The target is a bacterial plasmid-related protein.

Target sequence: MSIITCDTPRCALDESAWRALCETAAAQAMKGCGLSHDYYVERFSSAIDTQLGRLPESQRAQALQIAQKWDYATPAARQEAQDWNAENGYCSHGIELGYCPAGCDSY

Starting nanobody, numbered sequentially along the chain: QLQLVESGGGLVQAGGSMRLSCAASGSIDDYLMGWHRQAPGKQRELVAAIRNLVIMYDDSVKGRFTISRDNTKNTVYLQMNSLKVEDTAVYYCARSGEYTYRFHYWGQGTQVTVSS

The two are predicted to dock like this:
Amino acid sequence: MSIITCDTPRCALDESAWRALCETAAAQAMKGCGLSHDYYVERFSSAIDTQLGRLPESQRAQALQIAQKWDYATPAARQEAQDWNAENGYCSHGIELGYCPAGCDSY
Amino acid sequence: QLQLVESGGGLVQAGGSMRLSCAASGSIDDYLMGWHRQAPGKQRELVAAIRNLVIMYDDSVKGRFTISRDNTKNTVYLQMNSLKVEDTAVYYCARSGEYTYRFHYWGQGTQVTVSS
Repeated sequence: MSIITCDTPRCALDESAWRALCETAAAQAMKGCGLSHDYYVERFSSAIDTQLGRLPESQRAQALQIAQKWDYATPAARQEAQDWNAENGYCSHGIELGYCPAGCDSY
Repeated sequence: QLQLVESGGGLVQAGGSMRLSCAASGSIDDYLMGWHRQAPGKQRELVAAIRNLVIMYDDSVKGRFTISRDNTKNTVYLQMNSLKVEDTAVYYCARSGEYTYRFHYWGQGTQVTVSS
């Protein structure tokens, strides 16, 4: 017997398990981010990308929508934000160059 | 265009509590909201930030300050407990811009003074 077995590609997402996975991934992503929301989003979203790839295609839209509650951003959205940071004098941690605790600066 | 108005600051004794409010003239839904502070002779520093279910605190306030928000009122709050003299600062509310998590919109600030 399986409580969460899905025998068709249109089987519903196990929302409670997915939310628990998001909570765990968010807690892991928060470690070491300081106050950098950009860095948190990069770490969380990368972990979620891996897990989305393990889901049936039919479940991915809902899983992604749920993950957005923890600020999931797609690879394209994260790249766009990094491009904006680079163009506007911010480091990859989202902190003004010259002020980043990790030592990011333009020189 | 977007206006942020802080309120709730004032004078409080060490160990006391205070709640700040930040009313926005537009939506705060899906934006990063933050409380910053600037003490005399110091740089402005982020104290707490919130977006969706993600909440971040500076270590110096963790366990004492709570950020929260009410999207239906476009308002962000900072509950400050166990206040210390070193919490004395002007507190600023901020919202991120459209395509970034950088804080672009700022309020005028509200003074918080903690006396010993």

Every structure and binding effect described here is a computational prediction, not a measurement.

## Trial 1: CDR2 and CDR3

The predicted effect on affinity of Leu53Glu, Val54Trp, Tyr101Leu and His104Val is severely detrimental, so the starting design remains the current lead. Binder Leu53 and Val54 both lie against target Trp70, while binder Tyr101 meets target His37, Asp38 and Val41. Binder His104 has no steady partner. The variant has no reliable pose, possibly because charge and bulk arrive together beside an aromatic surface.

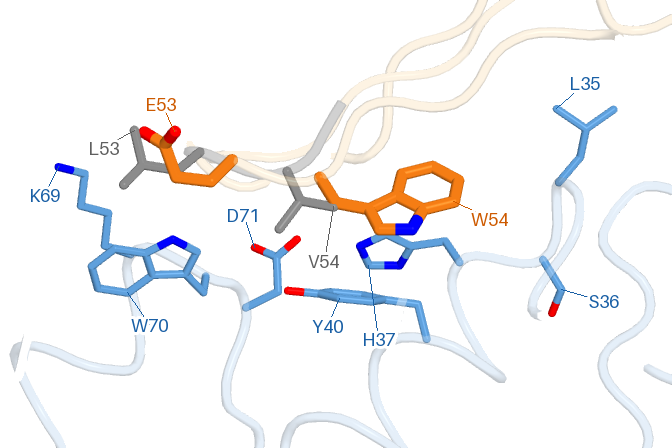
Val54Trp and Leu53Glu near target Tyr40, Lys69 and Trp70, with old side chains gray, new ones orange and target residues blue. Dashes in these pictures mark polar contacts in a single prediction; some don't hold up in repeat predictions, and the text doesn't count them.

## Trial 2: Positions 51 and 53

Versus the current lead, Arg51Leu with Leu53Asp is predicted to bind far worse, and the pair is dropped. Leucine cannot keep the salt bridge from binder Arg51 to target Asp71, and the new aspartate may repel that same acid. Without a dependable pose, this remains inference.

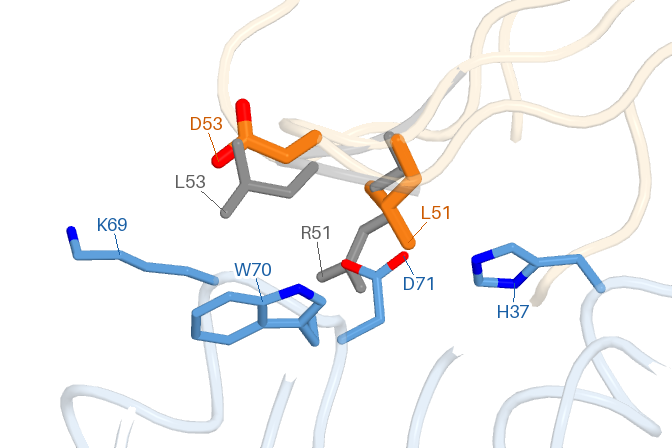
Arg51Leu and Leu53Asp overlaid on the earlier pose, near target Lys69, Trp70 and Asp71.

## Trial 3: CDR2 and CDR3

In the model, combining Met56Trp, Tyr57Leu, Tyr101Arg and Arg102Lys appears to compromise binding badly, leaving the lead unchanged. Binder Met56 fits among target Met30, Leu35, Ser36, His37 and Tyr40, where a rigid indole may not substitute for a flexible chain. The variant cannot be placed reliably, and the other mutations may contribute.

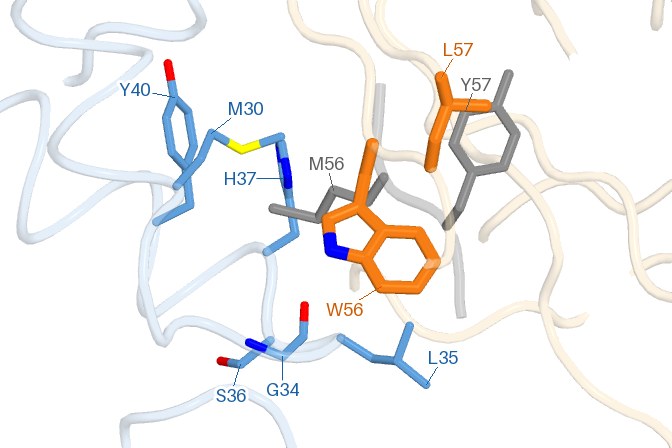
Met56Trp and Tyr57Leu near target Met30, Leu35 and His37.

## Trial 4: Positions 32 and 53

Predicted binding by the Leu32Lys, Leu53His variant surpasses that of the current lead, which it replaces. In CDR1, Lys32 still touches target His37. Binder His53 keeps both the backbone hydrogen bond to target Lys69 and the packing against Lys69 and Trp70. The pose shifts, bringing binder Val54 against target His37 and taking binder Thr100 off target Trp84, but these contacts do not clearly explain the gain.

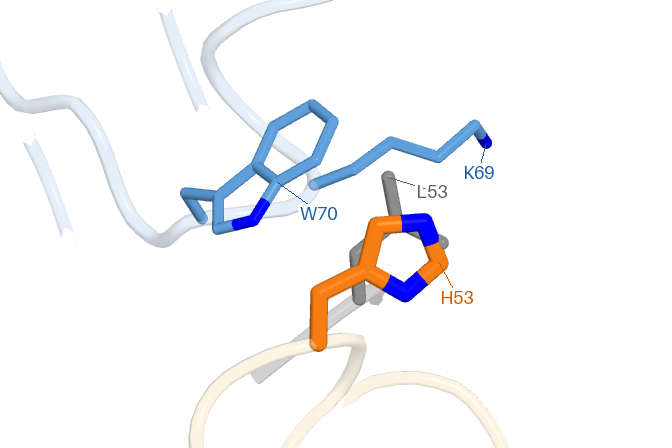
Leu53His beside target Lys69 and Trp70.

## Trial 5: Positions 32 and 52

The model suggests that Lys32Asn with Asn52Tyr hinders recognition of the target, so neither is kept. Binder Asn32 loses contact with target His37, as do binder Arg51 and Val54. The tyrosine still rests on target Lys69 but lacks asparagine's hydrogen bond to Asp71, which may require a short polar side chain.

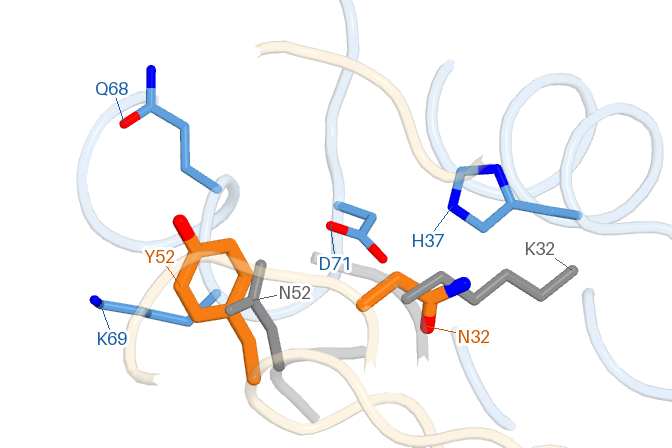
Asn52Tyr and Lys32Asn near target His37, Lys69 and Asp71.

## Trial 6: Positions 54 and 101

The expected effect of Val54Asn with Tyr101Val on affinity is strongly detrimental, and the lead stands. Binder Val54 sits among target His37, Tyr40, Trp70 and Asp71, a largely aromatic setting that may suit an amide poorly. Shortening binder Tyr101 could also cost its contacts with target His37 and Val41, though no trustworthy pose emerges.

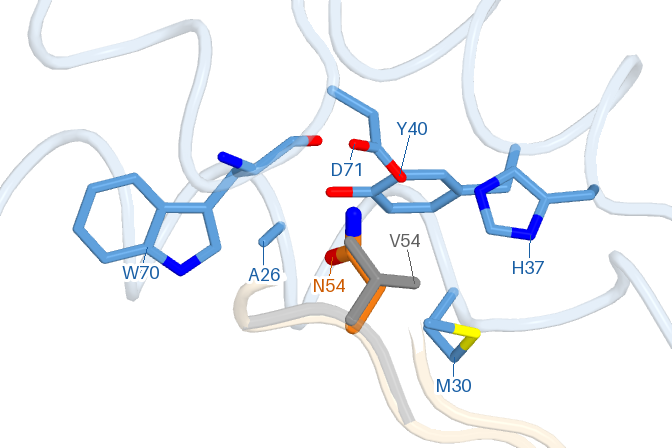
Val54Asn overlaid on the earlier pose, among target His37, Tyr40 and Trp70.

## Trial 7: Positions 32 and 102

Against the current lead, Lys32Leu with Arg102Asn is predicted to bind worse and is set aside. Binder position 32 keeps touching target His37. Binder Asn102 trades arginine's hydrogen bond with target Tyr90 for one to the Gly94 backbone, and packs against both Trp84 and Tyr90. Further contacts appear elsewhere, so the decline is hard to explain, although the lost positive charge may matter.

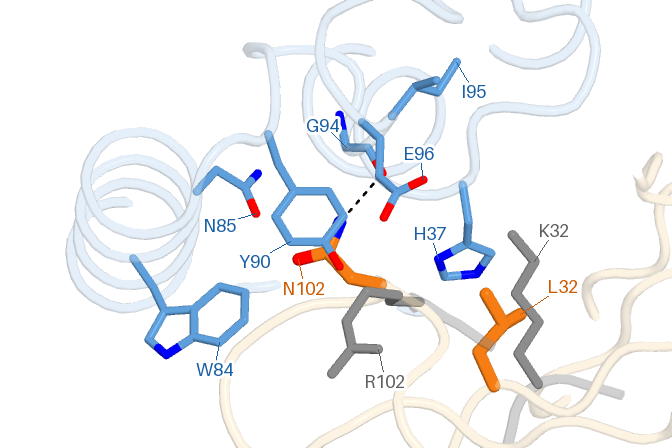
Arg102Asn and Lys32Leu with target His37, Trp84, Tyr90 and Gly94.

## Trial 8: CDR2 and CDR3

As computed, Val54Tyr, Met56Leu, Tyr57Glu and Arg102Tyr together appear to weaken binding greatly, and none is retained. The variant finds no settled pose. It alters both binder residues that pack against target Tyr40, Val54 and Met56, so a poor steric fit is plausible. It also removes the arginine bonded to target Tyr90.

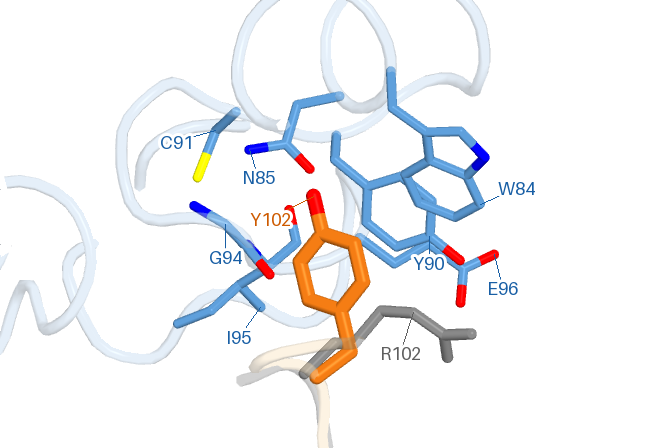
Arg102Tyr overlaid on the earlier pose, near target Trp84, Asn85 and Tyr90.

## Trial 9: Across CDR2

With Arg51Gly, Asn52His, Val54Ala and Tyr57Thr, modelled binding trails far behind that of the current lead, which stays. Binder Arg51, Asn52 and Val54 hold target Asp71 through a salt bridge, a hydrogen bond and packing, respectively. Replacing them together probably dismantles that arrangement, though the resulting structure is uncertain.

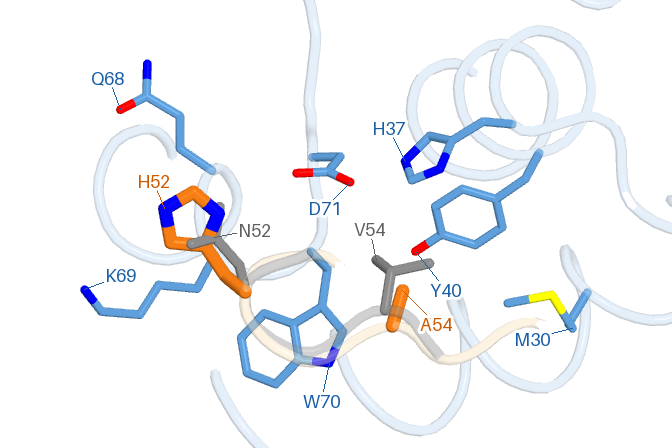
Val54Ala and Asn52His overlaid on the earlier pose, near target Tyr40, Lys69 and Asp71.

## Trial 10: Positions 54 and 55

The model suggests that Val54Leu with Ile55Thr severely hinders recognition, and both are discarded. Binder Ile55 only grazes target Met30, whereas binder Val54 is closely surrounded. Even leucine may be the wrong shape there, but there is no reliable pose, and the threonine could instead be disturbing the loop.

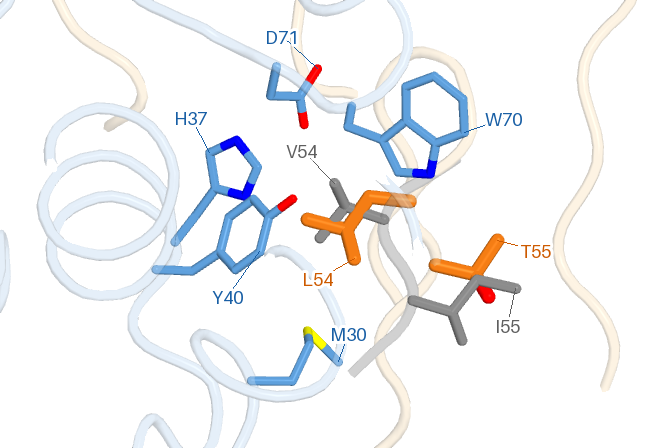
Val54Leu and Ile55Thr near target Met30, Tyr40 and Trp70.

## Trial 11: Positions 51 and 56

The computed effect of Arg51Tyr with Met56Phe on affinity is highly detrimental, so the lead holds. Tyrosine cannot form a salt bridge with target Asp71, and phenylalanine may conform less well than methionine to the surface around target Leu35. The complex is too uncertain to show which matters more.

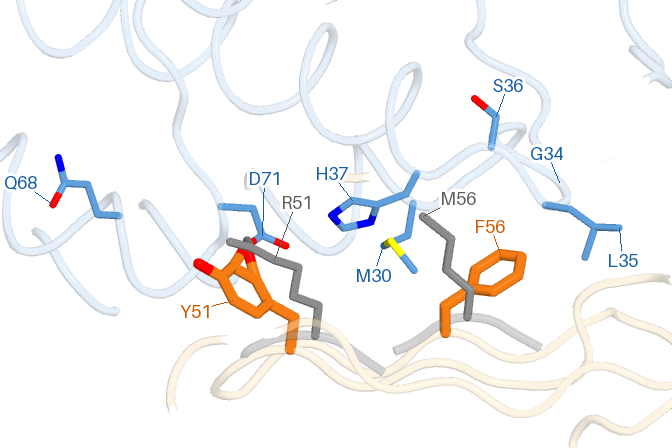
Met56Phe and Arg51Tyr near target Met30, Leu35 and Asp71.

## Trial 12: Positions 51 and 53

Compared with the current lead, Arg51Asn with His53Val is expected to bind far worse and is not adopted. Target Asp71 again loses its charged partner. Valine could in principle keep the backbone bond to target Lys69, so suspicion falls more on the missing arginine, but no credible pose confirms this.

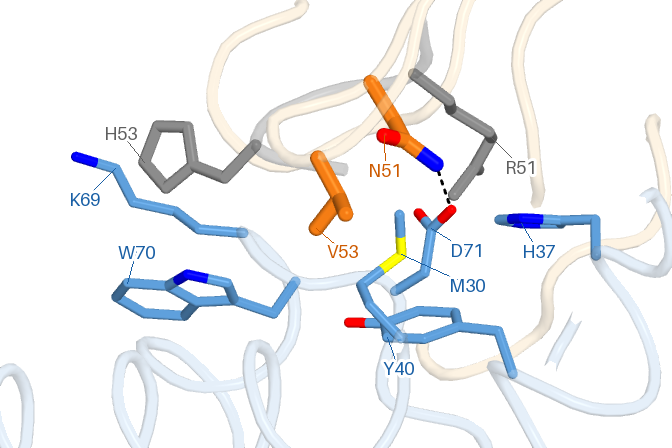
His53Val and Arg51Asn near target Lys69, Trp70 and Asp71.

## Trial 13: All three CDRs

In the prediction, Lys32Thr, His53Glu, Val54Trp and Arg102Ser appear to compromise binding heavily, and the lead is unchanged. The residues replaced span contacts from target His37 through Trp70 to Tyr90. As in trial 1, binder Glu53 and Trp54 coincide with an unresolved pose, suggesting that this pair suits the site poorly.

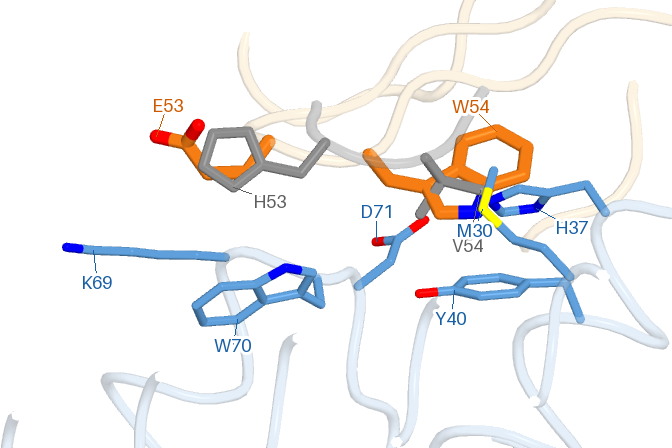
Val54Trp and His53Glu near target Tyr40, Lys69 and Trp70.

## Trial 14: Positions 54 and 55

Predicted binding by the Val54Ala, Ile55Trp variant falls far below that of the current lead, and it is dropped. Alanine probably underfills the space by target Tyr40 and Trp70, while tryptophan adds bulk at a position that only brushes target Met30. The model cannot place this variant with confidence.

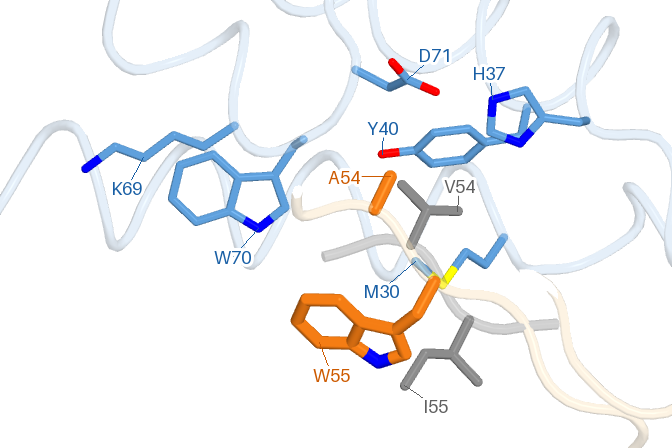
Val54Ala and Ile55Trp near target Met30, Tyr40 and Trp70.

## Trial 15: CDR2 and CDR3

Modelling suggests that Met56Val, Tyr57Ile, Asp58Val and Arg102Leu greatly hinder recognition, so none carries forward. Binder Tyr57 and Asp58 only skim target Leu35. No firm pose results, but likelier costs are the lost reach of binder Met56 and the lost hydrogen bond from binder Arg102 to target Tyr90.

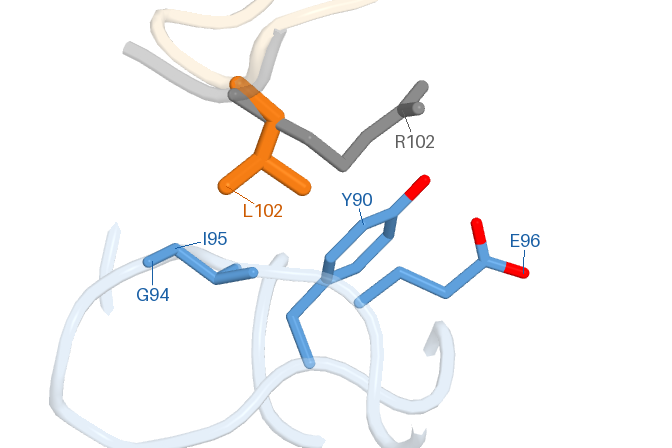
Arg102Leu overlaid on the earlier pose, near target Tyr90 and Gly94.

## Trial 16: Positions 32 and 96

The predicted effect of Lys32Leu with Ser96Tyr on affinity is beneficial, and this variant becomes the current lead. Binder Leu32 stays on target His37, while Tyr96 in CDR3 just reaches target Asp38, where serine has no steady contact. Binder Asp58 and Thr100 regain target Leu35 and Trp84, respectively, although CDR2 loses some packing on target His37 and Tyr40. Since Lys32Leu also appears in trial 7, the tyrosine may be the helpful change, but it is not tested alone.

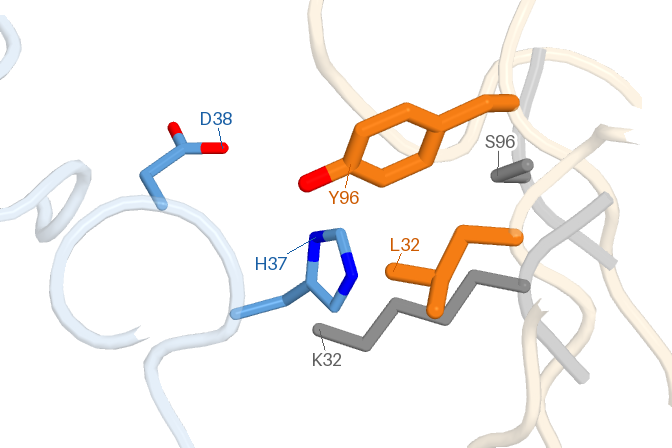
Lys32Leu and Ser96Tyr beside target His37 and Asp38.

## Trial 17: CDR2 and CDR3

Versus the current lead, the combination of His53Leu, Tyr57Phe, Tyr101Leu and Arg102Lys is predicted to bind better, and all four are kept. Binder positions 53 and 57 preserve their contacts. Binder Tyr101 by now lies on target Ala81 and Trp84, and leucine retains only Ala81.

Like the arginine it replaces, binder Lys102 forms a salt bridge with target Asp38, hydrogen-bonds to Asn85 and lies against Trp84, Tyr90 and Gly94. It lacks arginine's bond to the Gly94 backbone. With nothing gained, the contacts leave the improvement unexplained.

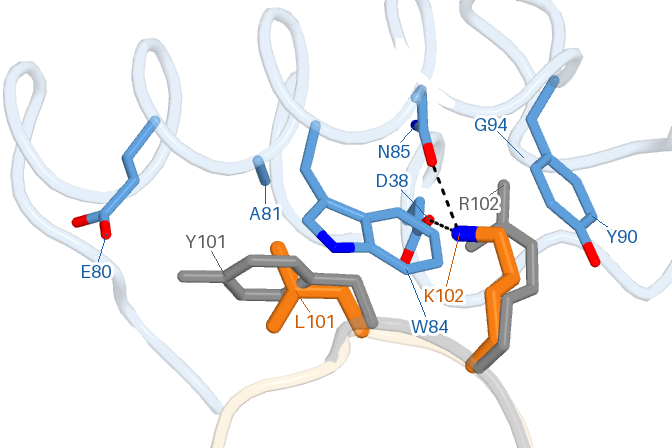
Arg102Lys and Tyr101Leu near target Asp38, Ala81, Trp84 and Tyr90.

## The best design

The trial 17 variant ranks highest, with a confidently modelled interface and far better predicted binding than the start. Its net mutations are Tyr57Phe, Ser96Tyr, Tyr101Leu and Arg102Lys.

Final sequence: QLQLVESGGGLVQAGGSMRLSCAASGSIDDYLMGWHRQAPGKQRELVAAIRNLVIMFDDSVKGRFTISRDNTKNTVYLQMNSLKVEDTAVYYCARYGEYTLKFHYWGQGTQVTVSS

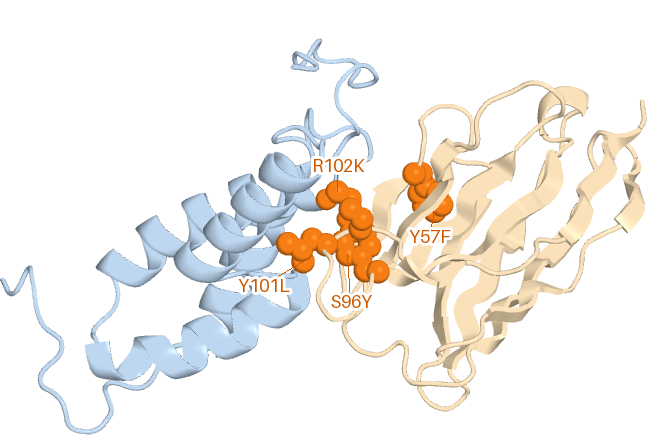
The final complex, with the target pale blue, the binder pale orange and side chains that differ from the start as orange spheres.

## What this target wants

The predictions favor a conserved CDR2 core. Binder Arg51 and Asn52 supply a positive charge and a short hydrogen-bonding group for target Asp71. Leucine or histidine at binder position 53 pairs its backbone with target Lys69. Compact Val54 fits against target Tyr40 and Trp70, and flexible Met56 covers target Met30 and Leu35 through His37. Nearby, binder Leu32 and framework Leu46 add nonpolar packing on target His37 and Leu35, respectively.

In CDR3, they favor lysine or arginine at 102, with a long stem for target Trp84 and Tyr90 and a charge for Asp38. In the best design, binder Tyr96 also hydrogen-bonds to that aspartate, and leucine suffices at 101.

The predictions argue against removing Arg51, replacing Val54 or Met56, or placing tyrosine at 52, an acid at 53 or a neutral residue at 102. Every trial combines mutations, so each of these preferences is an inference.